# Shaping a nanobody against the ChsH2 zinc ribbon protein

The starting design was a nanobody of 121 residues, modelled against a ChsH2 rubredoxin-like zinc ribbon domain-containing protein. All structures and binding outcomes here are computational predictions, and none has been measured.

Target sequence: MNINRCRNCGTKFLVARSVCPKCGKEDFEKVPARSGIVLESVELIATPDPYPDRYYLVLLDVDDVKVFCRSQEKLMEGSQADIQDDELGPICRKA

Starting nanobody: QVQLVESGGGLVQAGGSLRLSCAASGFTSDDYVRYWYRQAPGKEREWVAAIMSVDGSTRYADSVKGRFTISRDNAKNTVYLQMNSLKPEDTAVYYCNVVIFSAGKRAEQYWGQGTQVTVSA

Predicted starting complex, target first:
């Protein structure tokens, strides 16, 4: 996945913006994000097709940007997780 | 205490539209995901749509993509499901759900009571 970064002040954010929320400049770059630190995870019971019957909703810290991802396995708070883009939103797994 | 209340269900003919609402109260976290699920008679509950608090992004099950739209009104702490081009196979009880992440405690999951949607041929 990619995270947006302001070239002027270095502020990072997930959603593309026309102006930097901190400094107001309009110069951005996309930074690849391949991993993050697990803040929390929770098991969801009722899952949609094509997902498995159970999966985990995971909140990650990706270089101070919060990101949700789905995981087929329980990820422990404080551990590192790898992120992969998917049509149904980001997927994450143990690093 | 967290409460979720669905409304807007009813009987509609195929090709019609309905808008469901899910009003939430009793939580203050900024880190959450709001879901719509549905359960047809004799089937397991399935996910329909999600909206994520961190960026407002949305996701849909393949069976409803292009027909249903999830949205939110943060001032009212309410999410909506606009259902267009309804088909008889959309007949189900629709549930809203929230997963809430809070610093210093386990993530919590809450369900609404459900609202019936019936689509006649």

Residues are numbered sequentially along each chain, not by an antibody convention.

The nanobody sat on a largely hydrophobic face formed by the target's strands and neighboring loops. From CDR3, V99 touched target V42 and L57, while F101 spread across target E40, V42, L57, L59 and F68. The binder's V33, M52 and V54 also gathered around target F68. Around this center, binder D31 formed a salt bridge with target K66, and binder Y35, Y37 and W47 met the target loop from L44 to Y51.

Each step mutated the best design so far and was compared with it.

## Step 1: R59S and A107F

We began with a pair of mutations. R59S shortened a CDR2 arginine that rested on target L88, and A107F enlarged a CDR3 alanine that grazed target E40 and V42.

The variant scored below the starting design and was dropped. It could not be placed reliably on the target. Lost contact at 59 or crowding at 107 might have been responsible.

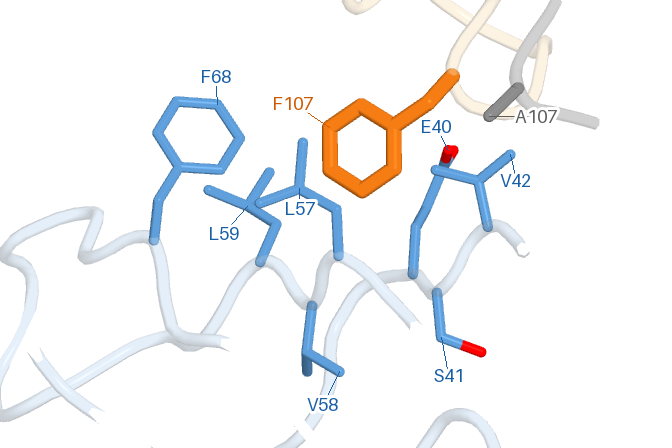
A107F near target E40, V42 and L57, with the old side chain gray, the new one orange and target residues blue. Here and below, any dashes link polar atoms that lie close in one sampled model; some don't hold up in repeat predictions, and the text doesn't count them.

## Step 2: M52I

M52I changed a CDR2 methionine that lay against the ring of target F68.

This was predicted to destabilize the complex, leaving its arrangement uncertain, so methionine stayed. Isoleucine is also hydrophobic, but it branches close to the backbone and may have lacked the shape or reach to meet the ring.

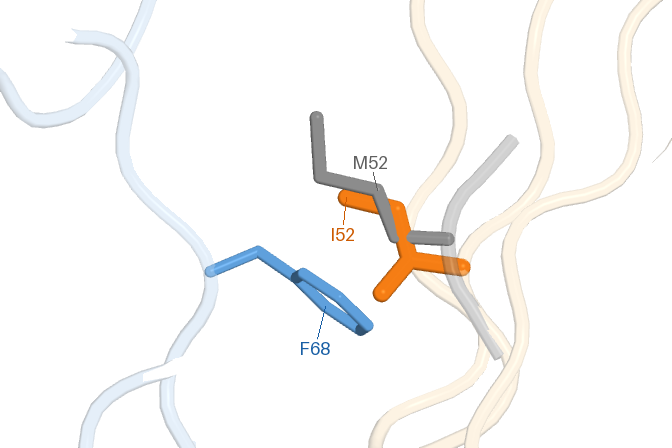
M52I beside target F68.

## Step 3: V33N

In CDR1, V33 nestled against target L57 and F68. V33N put a small amide there.

The mutant scored below the starting design, with no dependable binding geometry, and was set aside. An amide needs hydrogen-bond partners, which leucine and phenylalanine side chains would hardly supply.

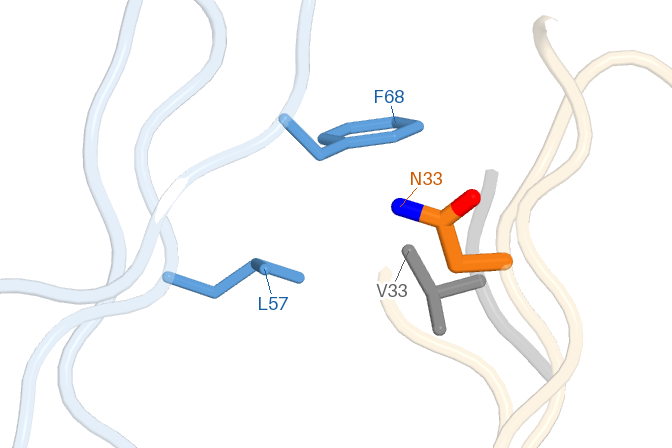
V33N beside target L57 and F68, with the variant overlaid on the earlier design's pose.

## Step 4: V54L

V54L lengthened a CDR2 valine whose contact was with target F68.

The design scored far above its parent and became the best so far. L54 kept F68 and also reached target K66 and V67, although binder D31 lost touch with target L59. The extra carbon probably let the side chain lie along the strand and cover more nonpolar surface.

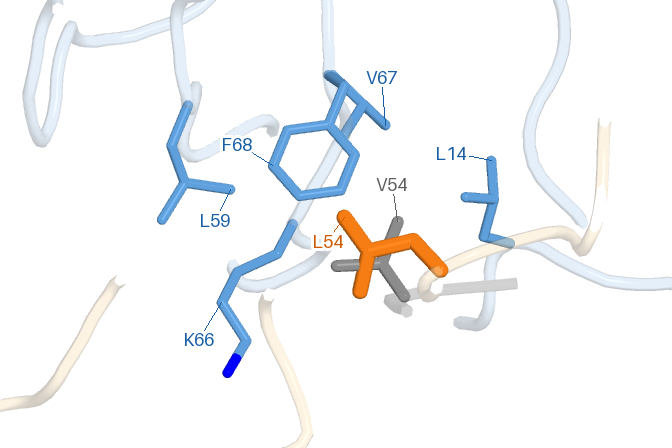
V54L among target K66, V67 and F68.

## Step 5: Y35R

Next came Y35R, replacing a CDR1 tyrosine that leaned on target L44.

The prediction was a strongly destabilized complex with no trustworthy pose, and tyrosine was retained. Arginine likely fitted poorly because it traded a ring suited to covering leucine for a flexible, charged chain.

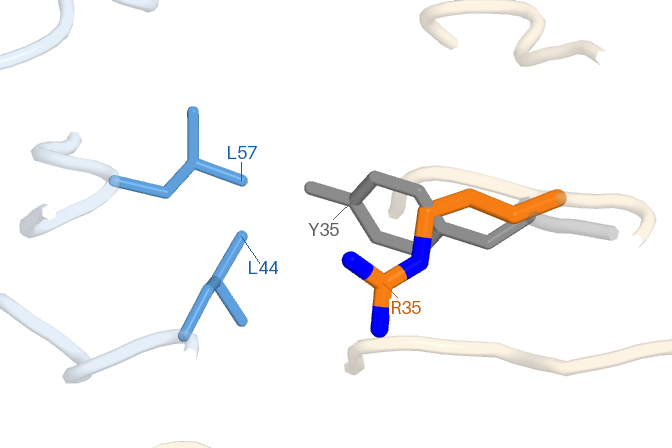
Y35R near target L44 and L57.

## Step 6: V33W

V33W placed the largest side chain where valine touched target L57 and F68.

It scored far below the best design so far and was discarded. No convincing pose emerged. Taken with asparagine, this suggested a site sensitive to size as well as polarity.

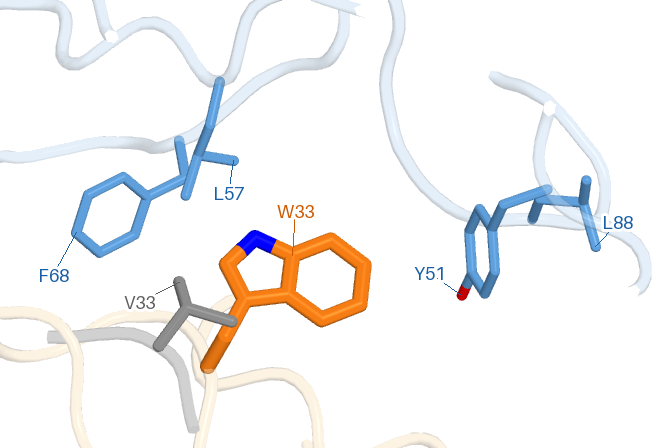
V33W with target Y51, L57, F68 and L88.

## Step 7: M52Y

With M52Y, the methionine against target F68 became aromatic.

The change was predicted to stabilize the complex and was carried forward. Y52 had the same partner as before, so the gain probably lay in the quality of the fit. A flat ring can offer phenylalanine a broader surface than methionine or isoleucine can.

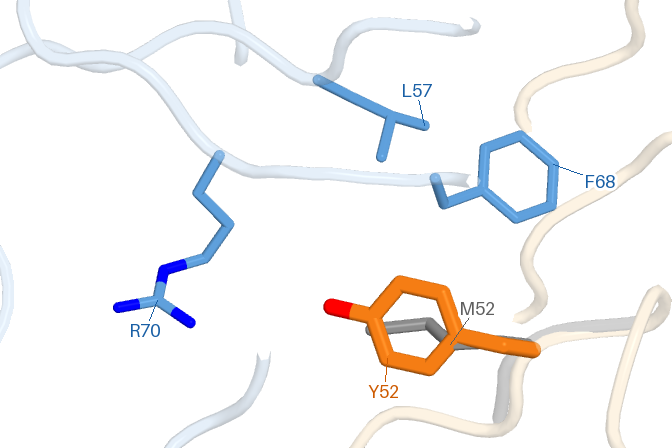
M52Y near target L57, F68 and R70.

## Step 8: D31W and R59Y

D31W replaced the CDR1 aspartate that formed a salt bridge with target K66. R59Y replaced the arginine that, in the current model, both touched target L88 and hydrogen-bonded to its backbone.

Together they scored above the best design so far, and both were kept. W31 lay against target K66, and Y59 covered target L88 and G89. The salt bridge and hydrogen bond were gone, as was binder A107's packing against target E40. Rings resting on a lysine's hydrocarbon stem and on a loop may have outweighed those losses, but neither mutation was tested alone.

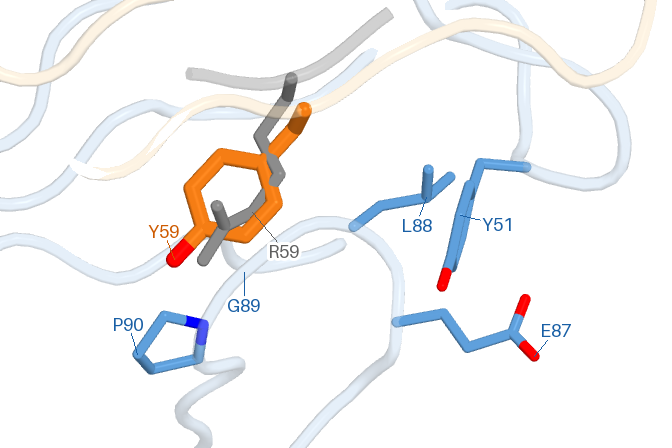
R59Y beside target E87, L88, G89 and P90.

## Step 9: V33T and Y59H

V33T gave a hydroxyl to the position facing target L57 and F68, while Y59H shrank the ring lying over target L88 and G89.

This pair scored below its parent and went no further. T33 kept valine's partners, and H59 exchanged packing for a hydrogen bond to the L88 backbone. Elsewhere, binder Y52 gained target L57 and binder W47 lost target L88. Either polarity at 33 or thinner coverage of the loop could explain the decline.

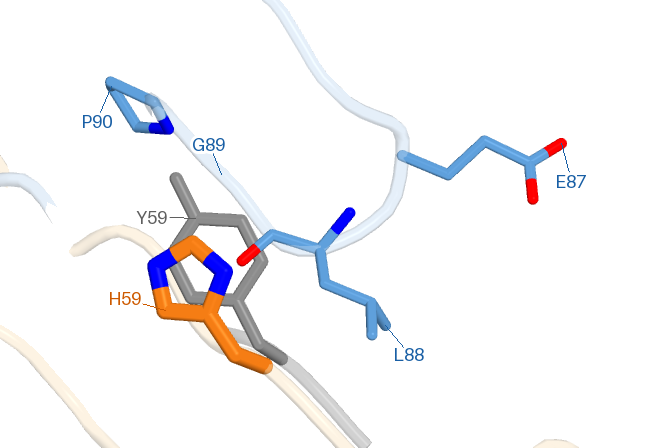
Y59H beside target L88 and G89.

## Step 10: V33L and L54F

Two hydrophobic residues grew at once. V33L altered the contact with target L57 and F68, and L54F the contact with target K66, V67 and F68.

Predicted stability fell sharply, and neither mutation was adopted. The model gave no reliable placement. Both positions bordered F68, so crowding was plausible, though this step could not show where.

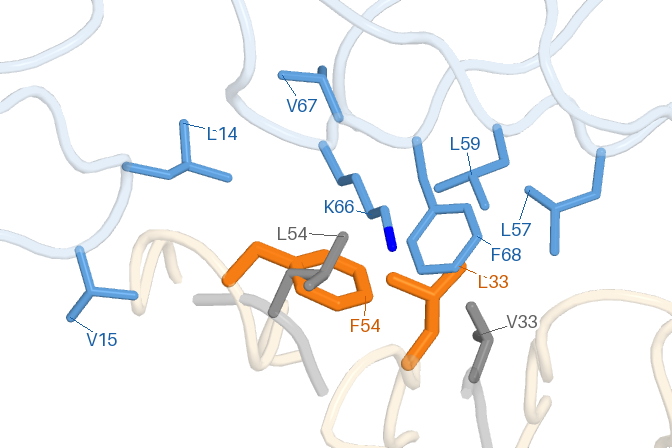
L54F and V33L near target L57, K66, V67 and F68.

## Step 11: Y32W

Y32W enlarged a CDR1 tyrosine that only brushed target F68.

The variant scored about level with the best design so far, which stayed in place. Tryptophan made the same glancing contact, suggesting that this side chain contributed little to the interface directly.

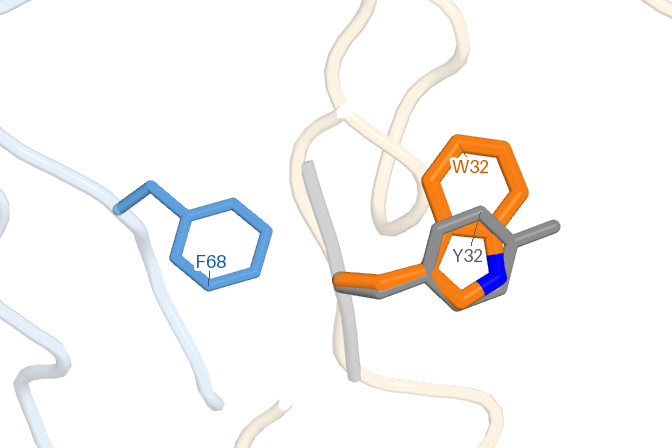
Y32W near target F68.

## Step 12: V99Y and A107H

Both mutations fell in CDR3. V99Y enlarged a valine set against target V42 and L57, and A107H replaced an alanine whose backbone now hydrogen-bonded to target E40.

They were predicted to destabilize the complex severely and were rejected. Y99 kept its predecessor's partners, added target L44 and hydrogen-bonded to the backbone of target I45, while H107 made no lasting contact. The backbones of binder S102 and A103 bonded to E40 instead, and binder Q109 lost its hydrogen bond to the target E43 backbone. CDR3 seemed to have shifted, at a cost the new contacts did not repay.

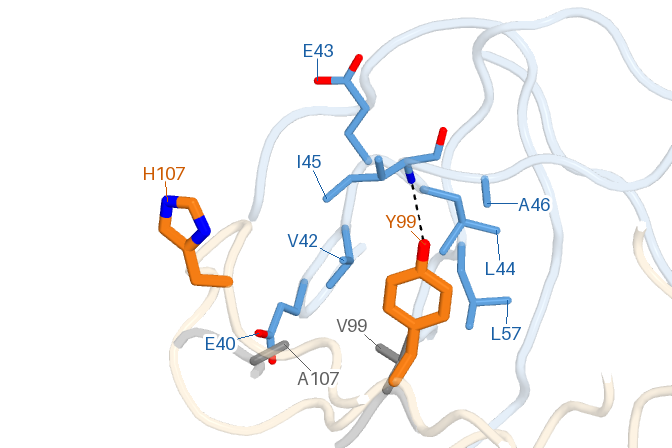
V99Y and A107H near target E40, V42, L44, I45 and L57.

## Step 13: Y35W

Y35W offered a larger ring in place of the tyrosine on target L44.

Tryptophan scored below tyrosine and was not kept. It still touched L44, so the contacts left the drop unexplained. Its greater bulk may simply have fitted less well.

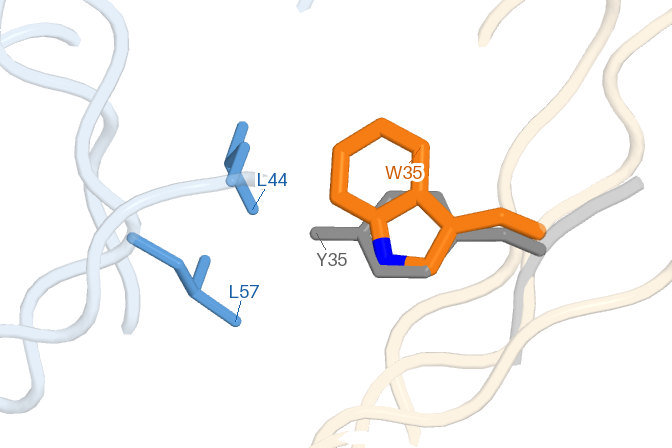
Y35W near target L44 and L57.

## Step 14: Y32P

Y32P put proline at the CDR1 position that skimmed target F68.

The mutant scored far below the best design so far, lacked a credible pose and was abandoned. Since tryptophan was tolerated, the trouble may have been structural. Proline restricts the backbone and removes the aromatic ring, either of which could disturb the loop that presents W31 and V33.

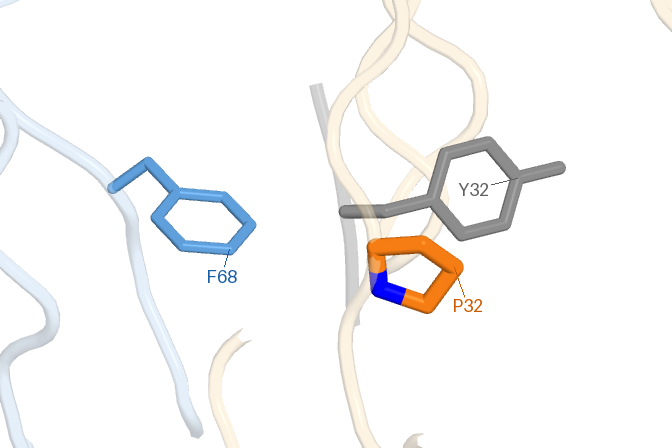
Y32P near target F68.

## Step 15: L54F

Here L54F was made alone, replacing the leucine along target K66, V67 and F68.

A large destabilization was predicted, so leucine remained. F54 left that strand and touched target L14 instead. The rigid ring apparently could not occupy the space that leucine filled and valine only partly reached. This mutation could therefore have accounted for step 10, leaving the effect of V33L unresolved.

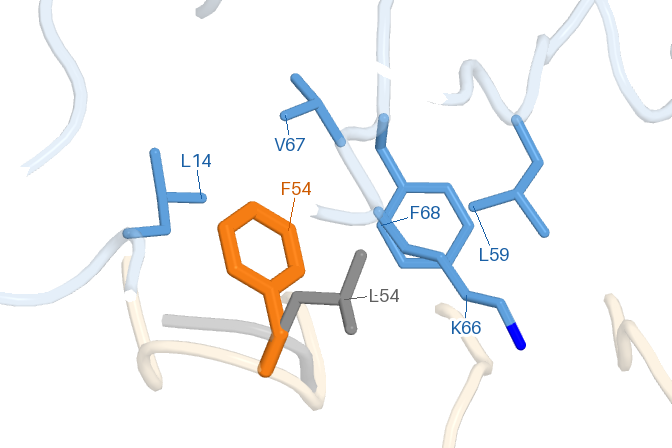
L54F with target L14, K66, V67 and F68.

## Step 16: Y52D and K105P

Y52D put a carboxylate in place of the ring on target F68, and K105P changed a CDR3 lysine that scarcely reached target E40.

The combination scored far below its parent and was not retained. D52 still met F68, P105 remained marginal, and binder L54 picked up target L14. A charge against phenylalanine would be a poor substitute for a ring, but proline might also have strained CDR3.

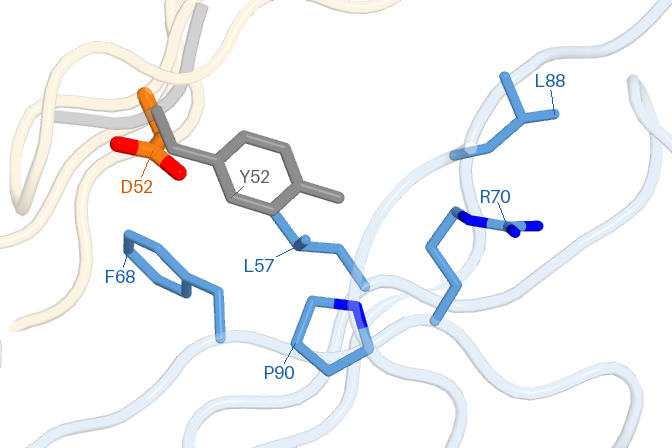
Y52D near target L57, F68 and R70.

## What this target wants from a binder

The best design overall came from step 8 and carried D31W, M52Y, V54L and R59Y. It scored far above the start, with a confidently predicted interface.

Final nanobody: QVQLVESGGGLVQAGGSLRLSCAASGFTSDWYVRYWYRQAPGKEREWVAAIYSLDGSTYYADSVKGRFTISRDNAKNTVYLQMNSLKPEDTAVYYCNVVIFSAGKRAEQYWGQGTQVTVSA

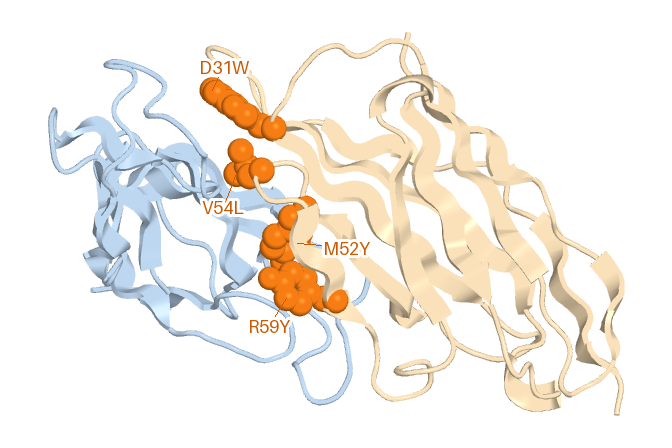
The final complex, with the target pale blue, the binder pale orange and side chains that differ from the start as orange spheres.

The predictions favored closely fitted nonpolar contact around target F68, L57 and V42. On the binder, that meant a small valine at 33, an aromatic tyrosine at 52 and leucine at 54, which gave the largest predicted gain by reaching along target K66 to F68. V99 and F101 completed this center, although F101 was never varied.

Around it, the models favored tyrosine at 35 against target L44 and, as a pair, W31 on target K66 and Y59 on target L88 and G89. Binder A107 and Q109 hydrogen-bonded to the target strand at E40 and E43. The framework also took part, with Y37, W47 and W111 on target A46, P48 and I45, respectively. Binder K65 formed a salt bridge with target E87, though binder D62 placed a like charge nearby.

The predictions argued against polar or charged side chains on the hydrophobic patch, isoleucine at 52, proline at 32, and oversized rings at 33, 35 and 54. They rewarded added bulk only where its shape appeared to fit, and a new hydrogen bond was no guarantee of a more stable predicted complex.